The target was the Mth938-like domain-containing protein from Profftella.

Target sequence: MELKKIINTKHQTIVAYTNYGVKFRNGIFYTKSFLVSPEIDPIFWSINKYNFLTKKDFIHISKFNPSVVILGTGNIQHFIHPKLTYILTQKNIGIECMNNQAACRTYNILVSDDIKAMLALILD

Starting nanobody, numbered sequentially along its chain: QVQLVESGGGLVRTGGSLRLSCAASGSVYGYLRFKWYRQAPGLQREWIATIDNRGNTKYASSVEGRFTGSRENEETVYLYLNNLEPEDTAVYYCEVFVLSTLGYYWGQGTQVTVSS

In silico complex, binder last:
């Protein structure tokens, strides 16, 4: 029993969420939407509102091949039409939509358990 | 609100094989990943396998090559125990993380006893 305890010290996790932005464990603060996973640093994401999402966004996300996508849709949770996300379903990539605070918390939990999660966070 | 039931344990001779199963039920969704643990008498609970929602697996070094995990469906996973040794005698537990509740749920365990 050793891999479980080591994982928490290696992963870039979120230490603060505000309506204005997100602070990571390395001290960097992001005020624009981003994609992040345990294997990559945050990548700028040009979407600033949930209703601007397209199939192209989810095709792009699918290329990172995560086990699950946690989509933070802003201060409140918004529903995403299955037509937009069907590429993820076809690849057996899970997707869950929630408000940003819940998304950040959920992402931290998943990476602490060595789950290959991707956080897609929409900040406006 | 989530129940996990392990089954398939029993008495087996050294070198034998068993298949354990873990079945989850409840009014929830997102059974995101399962873990198998075991606890031998007088020892601490030991992680032995992880099976994610895509069927990817990881194993503790103590069982790698002998144990194989697989995912039947969203609610059910198996652990195939091969080339069993007396040291594998333990209660085997299943744990699941459920995304819709953000919760961890455990079964009551199934006993595996390996005789020489």
């Amino acid at each position: 029993m050793e891999l479980k305890k080591i994982i928490n010290t290696k992963h870039q996790t979120i230490v603060a969420y505000t309506n204005y932005g997100v602070k990571f464990r390395n001290g960097i603060f992001y005020t624009k939407s981003f994609l992040v996973s345990p294997e990559i640093d945050p990548i700028f994401w040009s979407i600033n509102k949930y209703n601007f999402l397209t199939k192209k966004d989810f095709i792009h996300i699918s290329k990172f091949n995560p086990s699950v996508v946690i989509l933070g849709t802003g201060n409140i949770q918004h529903f995403i039409h299955p037509k937009l996300t069907y590429i993820l379903t076809q690849k057996n990539i899970g997707i869950e939509c929630m408000n940003n605070q819940a998304a950040c918390r959920t992402y931290n939990i998943l990476v602490s358990d060595d789950i290959k999660a991707m956080l897609a966070l929409i900040l406006d | 609100q989530v129940q996990l039931v392990e089954s398939g344990g029993g008495l087996v001779r050294t070198g034998g094989s068993l298949r354990l199963s873990c079945a989850a039920s409840g009014s929830v969704y997102g059974y995101l990943r399962f873990k198998w643990y075991r606890q031998a008498p007088g020892l601490q609970r030991e992680w032995i396998a992880t099976i994610d929602n895509r069927g990817n697996t990881k194993y503790a070094s103590s069982v790698e090559g002998r144990f194989t995990g697989s995912r039947e469906n969203e609610e059910t996973v198996y652990l195939y125990l091969n080339n069993l040794e007396p040291e594998d005698t333990a209660v085997y537990y299943c744990e699941v993380f459920v995304l819709s509740t953000l919760g961890y749920y455990w079964g009551q365990g199934t006993q595996v006893t390996v005789s020489s």

All structures and effects described here came from prediction rather than measurement, and real binding may differ.

## Variant 1: N53L

Put simply, N53L was predicted to make the binder stick to the target less tightly. The replacement exchanged a polar amide in CDR2 for a hydrophobic side chain. Neither version could be placed reliably on the target, so no contact explained the loss. The starting design remained the baseline.

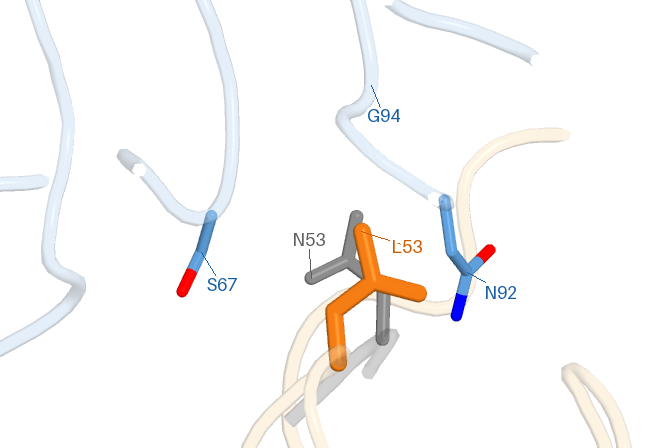
N53L near target S67, N92 and G94, with the old side chain in gray, the new one in orange and the target's residues in blue. Dashes in these pictures mark polar contacts in a single prediction; a bond that most other predictions lack is treated as absent in the text.

## Variant 2: L32G and F97V

The predicted affinity of the L32G and F97V variant, set against the baseline, came out behind. Both replacements removed hydrophobic bulk, from CDR1 and CDR3 respectively. The binding position was still uncertain and the two effects could not be separated. Neither was kept.

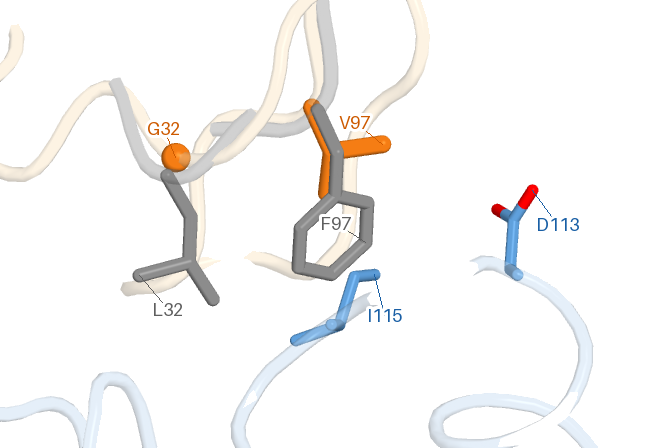
L32G and F97V near target D113 and I115, with the old binder laid onto the new pose.

## Variant 3: R33V

According to the prediction, the R33V variant bound about as well as the baseline. A long, positive CDR1 side chain became short and nonpolar, but without a trustworthy complex there were no contacts to compare. The binder kept R33.

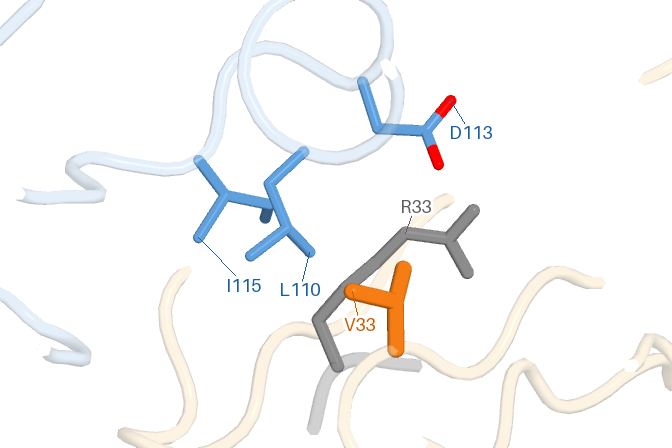
R33V near target L110, D113 and I115.

## Variant 4: N56R

When N56R was introduced into the baseline, predicted binding improved greatly, and the binder took up a well-defined position. The new CDR2 arginine formed hydrogen bonds with the backbone of target N65 and with target S67, both in a loop. Arginine reaches farther than asparagine and carries several hydrogen-bond donors, which probably let it anchor there despite the like charge of nearby target K116. This variant became the baseline.

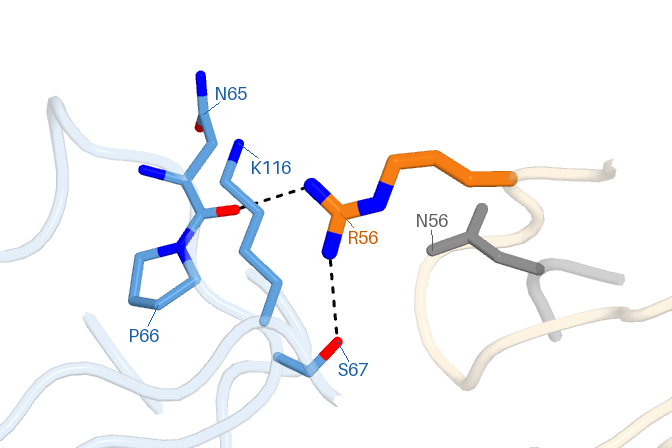
N56R beside target N65, P66, S67 and K116.

## Variant 5: R56E

Relative to the baseline, R56E made the modelled interaction weaker. Glutamate might have complemented target K116, but it made no lasting contact. The hydrogen bonds to target N65 and S67 disappeared, as did the packing of binder R54 against target I93. Donating hydrogen bonds, which a charged glutamate cannot do, seemed to matter more than matching the lysine's charge. R56 stayed.

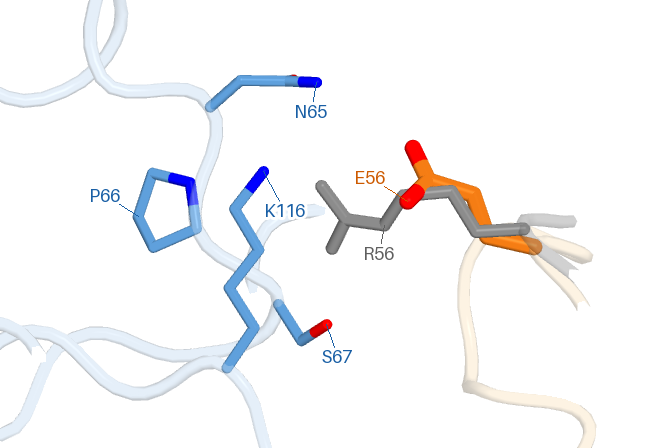
R56E beside target N65, P66, S67 and K116.

## Variant 6: R54Y and K58R

With R54Y and K58R, the binder's predicted hold on the target loosened sharply. In the baseline's CDR2, R54 had hydrogen-bonded to the backbone of target K91 and rested against target I93, while K58 had formed a salt bridge with target D114. The variant could no longer be placed reliably. Either the rigid ring or the bulkier positive group could have been responsible, and both were discarded.

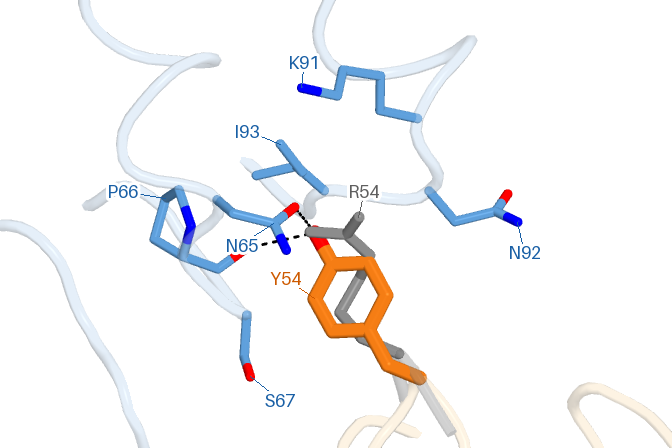
R54Y among target N65, P66, S67, K91, N92 and I93.

## Variant 7: R56F

R56F was expected to make the binder stick less tightly. Phenylalanine gave up the hydrogen bonds to target N65 and S67 without finding a stable contact of its own, and binder L32 lost touch with target I115. Like glutamate, it removed the positive charge near target K116 and still fell behind, which supported the idea that this site needed a donor. The arginine was retained.

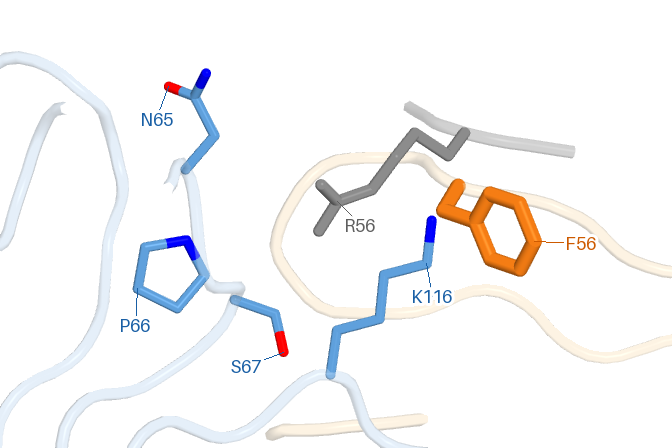
R56F beside target N65, P66, S67 and K116.

## Variant 8: Y29Q

Set against the baseline, the computed affinity of the Y29Q variant came out behind. The CDR1 tyrosine had both lain against and hydrogen-bonded to E96, on a target strand. Glutamine did neither consistently, and a new contact between binder L32 and target S67 did not compensate. The ring probably supplied contact surface while holding its hydroxyl in position, something a flexible amide could not copy. Y29 stayed.

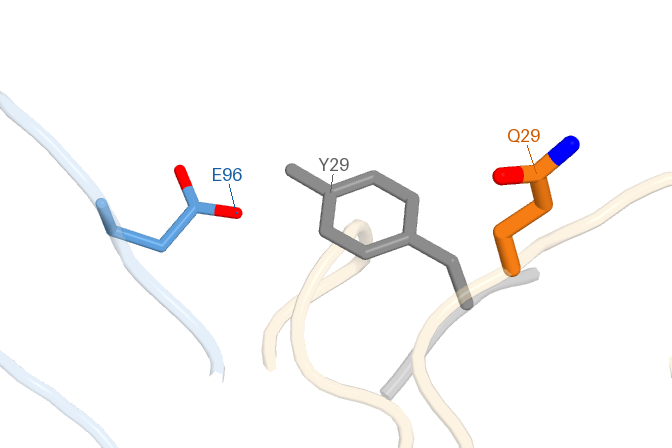
Y29Q beside target E96.

## Variant 9: Y29F and L102I

The Y29F and L102I variant was predicted to bind worse than the baseline. Phenylalanine still lay against target E96 but had no hydroxyl to bond with it. In CDR3, isoleucine only grazed the target's helical T106 and I109, as leucine had. The missing hydrogen bond was the likelier cause, although the paired replacements left that unproven. Neither was carried forward.

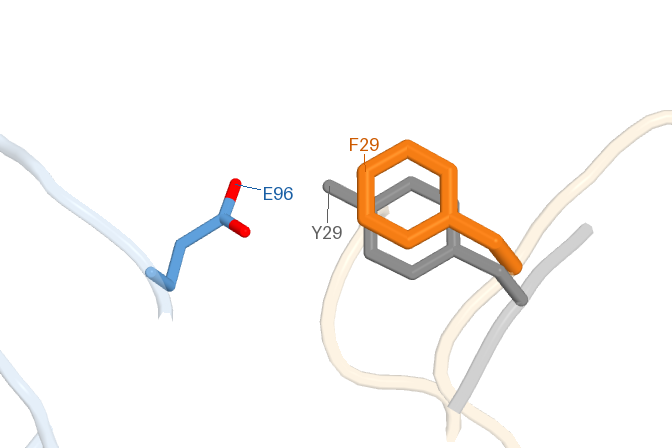
Y29F beside target E96.

## Variant 10: F97L

Introducing F97L into the baseline weakened predicted binding. The CDR3 phenylalanine had spanned target L110 and I115, whereas leucine reached only I115. Binder L32 also lost its contact with I115, and binder Y104 its hydrogen bond to target D113. A new salt bridge from binder K35 to D113 and packing of binder L102 against target T106 did not offset these losses. This hydrophobic patch appeared to need the larger side chain, and F97 was kept.

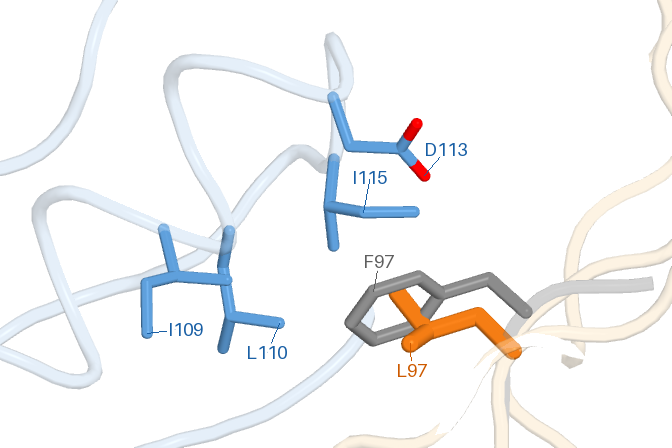
F97L near target I109, L110, D113 and I115.

## Variant 11: R54L

Relative to the baseline, R54L made the predicted interaction stronger. Arginine's hydrogen bond to the backbone of target K91 and its contact with target I93 gave way to leucine nestling against target N65 and N92. Binder R33 also gained a hydrogen bond to the backbone of target D113. A compact, uncharged side chain may have fitted better between the two loop asparagines, which offer surface for packing even though they are polar. This variant became the baseline.

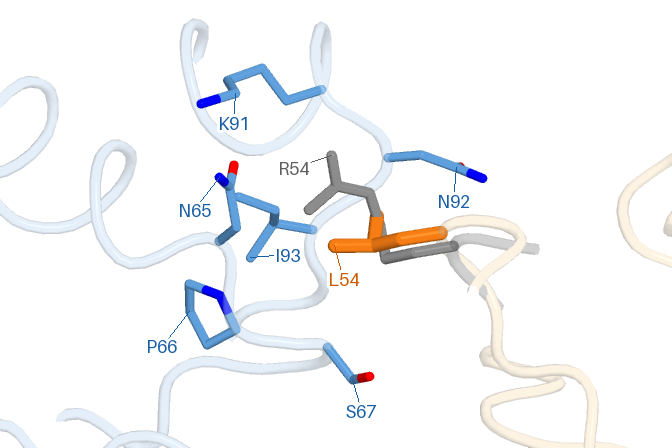
R54L among target N65, P66, S67, K91, N92 and I93.

## Variant 12: E95Q and Y104R

With E95Q and Y104R, both in CDR3, the modelled hold on the target tightened. In the current baseline, neither binder E95 nor Y104 had made a persistent contact, and Q95 made none either. R104, however, lay against target D113 and formed a salt bridge with it, and binder R33 gained one to the same aspartate.

Both replacements made the binder more positive, which plausibly suited this acidic site. The arginine had the visible contacts, but its contribution was not isolated from that of E95Q. Both entered the baseline.

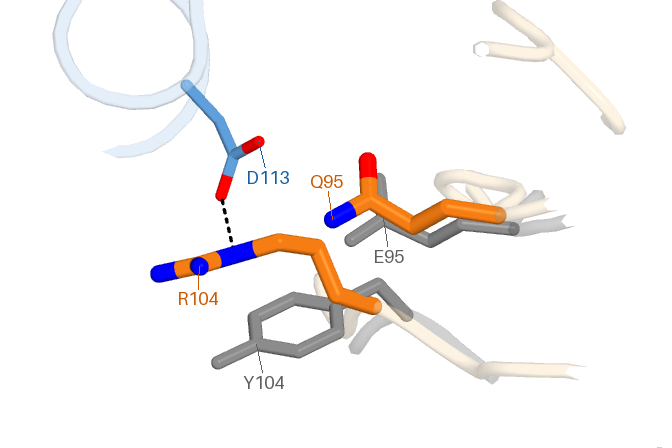
E95Q and Y104R, shown with target D113.

## Variant 13: R33I and L54I

Together, R33I and L54I were predicted to make the binder stick far less tightly. I33 still touched target I115 but lost the salt bridge and backbone hydrogen bond with target D113. I54 contacted target N92 and I93 instead of N65 and N92.

Farther away, binder Y29 let go of target E96 and binder L32 of target V68. New contacts from binder Y31 to target G94, K35 to the D113 backbone and D52 to S67 did not make up for this. The pattern suggested a shift of the whole interface, attributable to neither replacement alone. Both were dropped.

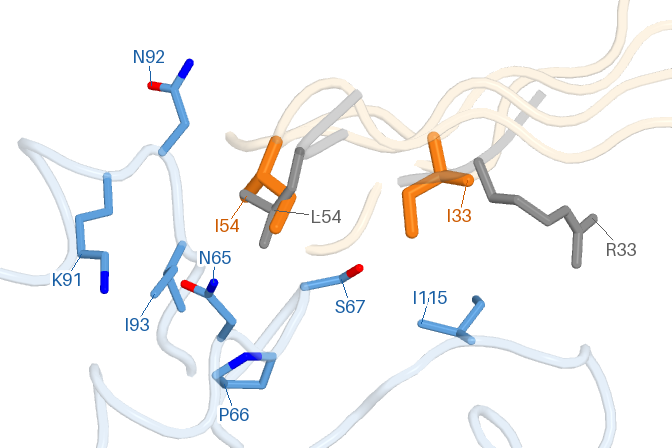
R33I and L54I with target N65, P66, S67, K91, N92, I93 and I115.

## Variant 14: R33F

The expected affinity of the R33F variant fell behind that of the baseline. Phenylalanine rested against target D113 and I115 but could not form arginine's polar bonds. Binder K35 picked up a salt bridge to D113, and binder L32 and D52 gained contacts with target S67. However, binder L32 came away from target I115, L54 from N65 and F97 from D113. The bulky ring may have unsettled the surrounding packing. R33 stayed.

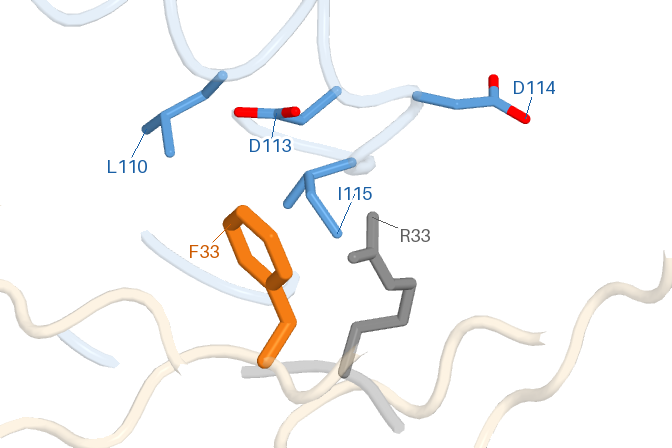
R33F near target L110, D113, D114 and I115.

## Variant 15: L99H

According to the prediction, the L99H variant bound worse than the baseline. Histidine at this CDR3 position touched the same target strand residues as leucine, V68 and E96, while binder Y29 stopped packing against E96. The contacts explained the result only partly, but a flat, polar ring was probably a poorer partner for valine and may have disturbed the tyrosine. L99 was retained.

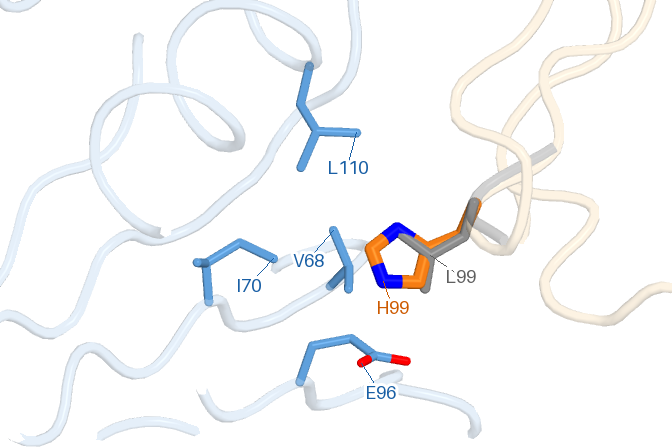
L99H near target V68, I70, E96 and L110.

## Variant 16: R33P

When R33P was introduced, computed binding was left essentially unchanged. Proline kept the contact with target I115 and lost both polar bonds to target D113, while binder F97 gained a contact with target I109. Those bonds therefore seemed dispensable, perhaps because binder R104 could still pair with D113. This suggested that R33F had suffered more from its bulk than from the missing charge. The baseline kept R33.

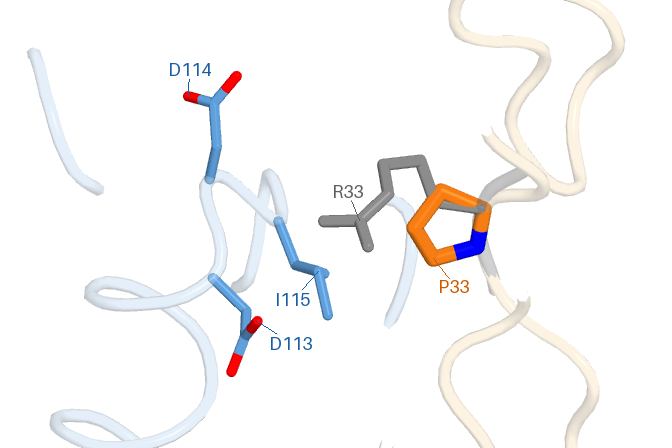
R33P near target D113, D114 and I115.

## Variant 17: R56N and F97L

Relative to the baseline, R56N and F97L made the predicted interaction much weaker, and no dependable binding position remained. Binder R56 had bonded to target N65 and S67, and binder F97 had covered target L110, D113 and I115. The result agreed with earlier single replacements, which had favored arginine over asparagine and phenylalanine over leucine. The gains made since then evidently could not cover both losses, and the variant was set aside.

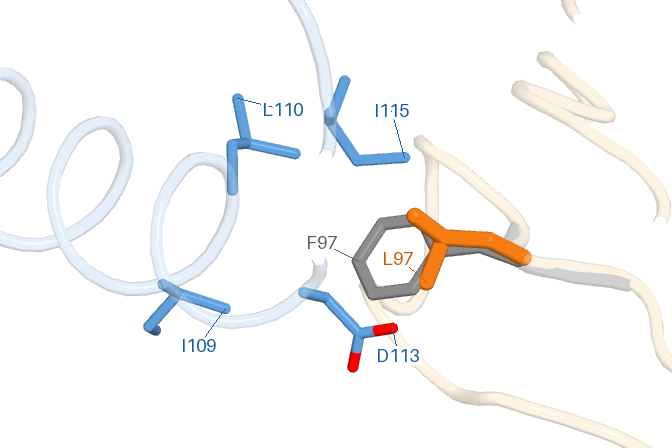
F97L near target I109, L110, D113 and I115, with the variant laid onto the earlier design's pose.

## Variant 18: L32R and R33K

With L32R and R33K in CDR1, the expected hold on the target loosened greatly, and the binder's placement became uncertain. Binder L32 had sat against target V68 and I115, and binder R33 had engaged D113 and I115. Since position 33 had tolerated proline, putting a charge against two hydrophobic residues at position 32 was the likelier problem, though it was not tested alone. Neither replacement was kept.

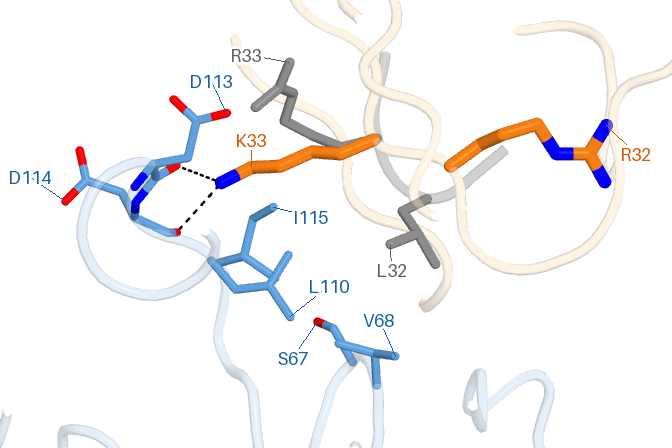
L32R and R33K near target S67, V68, L110, D113, D114 and I115.

## Variant 19: L54F and L99G

Put simply, L54F and L99G were predicted to make the binder stick much less tightly, and the complex lost its defined arrangement. Binder L54 had fitted against target N65 and N92, and binder L99 against V68 and E96. A ring may have crowded the first site, while glycine left no side chain to fill the second. Their shares of the loss were unknown, and the baseline stood.

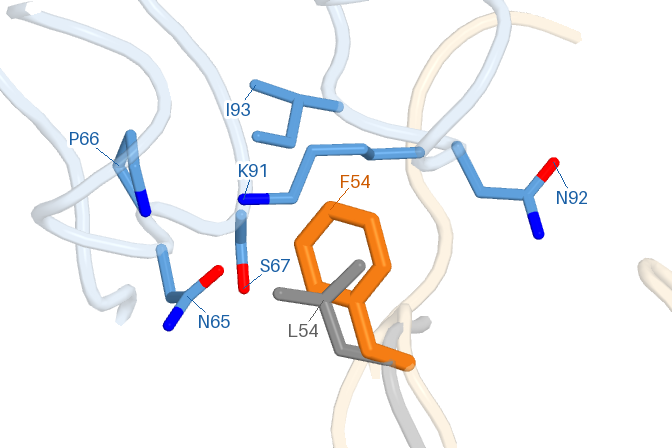
L54F among target N65, P66, S67, K91, N92 and I93, with the variant laid onto the earlier design's pose.

## What the predictions favored

The best design was variant 12, carrying R54L, N56R, E95Q and Y104R. It was predicted to bind far better than the starting nanobody, with a confidently modelled interface.

Final sequence: QVQLVESGGGLVRTGGSLRLSCAASGSVYGYLRFKWYRQAPGLQREWIATIDNLGRTKYASSVEGRFTGSRENEETVYLYLNNLEPEDTAVYYCQVFVLSTLGRYWGQGTQVTVSS

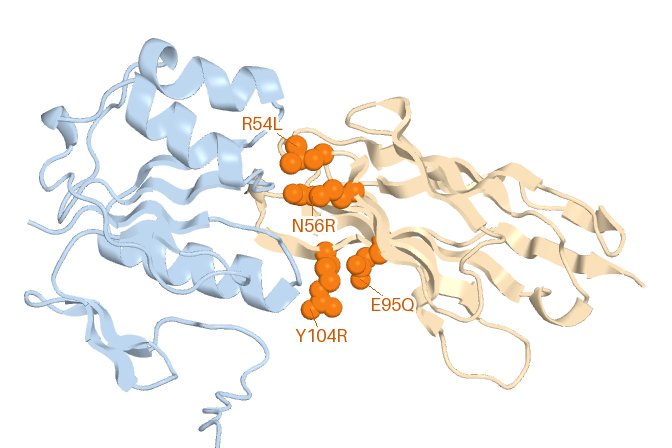
The whole final complex, with the target in pale blue, the binder in pale orange and the side chains that differ from the start as orange spheres.

Along the target's loops, the predictions favored a long hydrogen-bond donor at binder position 56, where arginine reached N65 and S67. Leucine at binder position 54 suited N65 and N92, and binder N53 hydrogen-bonded to S67 and to the backbones of S67 and N92.

The target's hydrophobic V68, L110 and I115 favored nonpolar partners: binder L32, the full ring of F97, and L99, with L102 lying along the helix at target T106, I109 and L110. Of the acidic target residues, E96 was best served by the ring and hydroxyl of binder Y29, and D113 by R104, introduced alongside Q95. Binder R33 also paired with D113, although proline did about as well there.

The predictions argued against glutamate, phenylalanine or asparagine at binder position 56, a smaller side chain at 97, glutamine at 29, histidine at 99 and phenylalanine at 33. On the weaker evidence of paired replacements, they also disfavored aromatic rings or isoleucine at 54, charge at 32, loss of the hydroxyl at 29, and glycine at 32 or 99.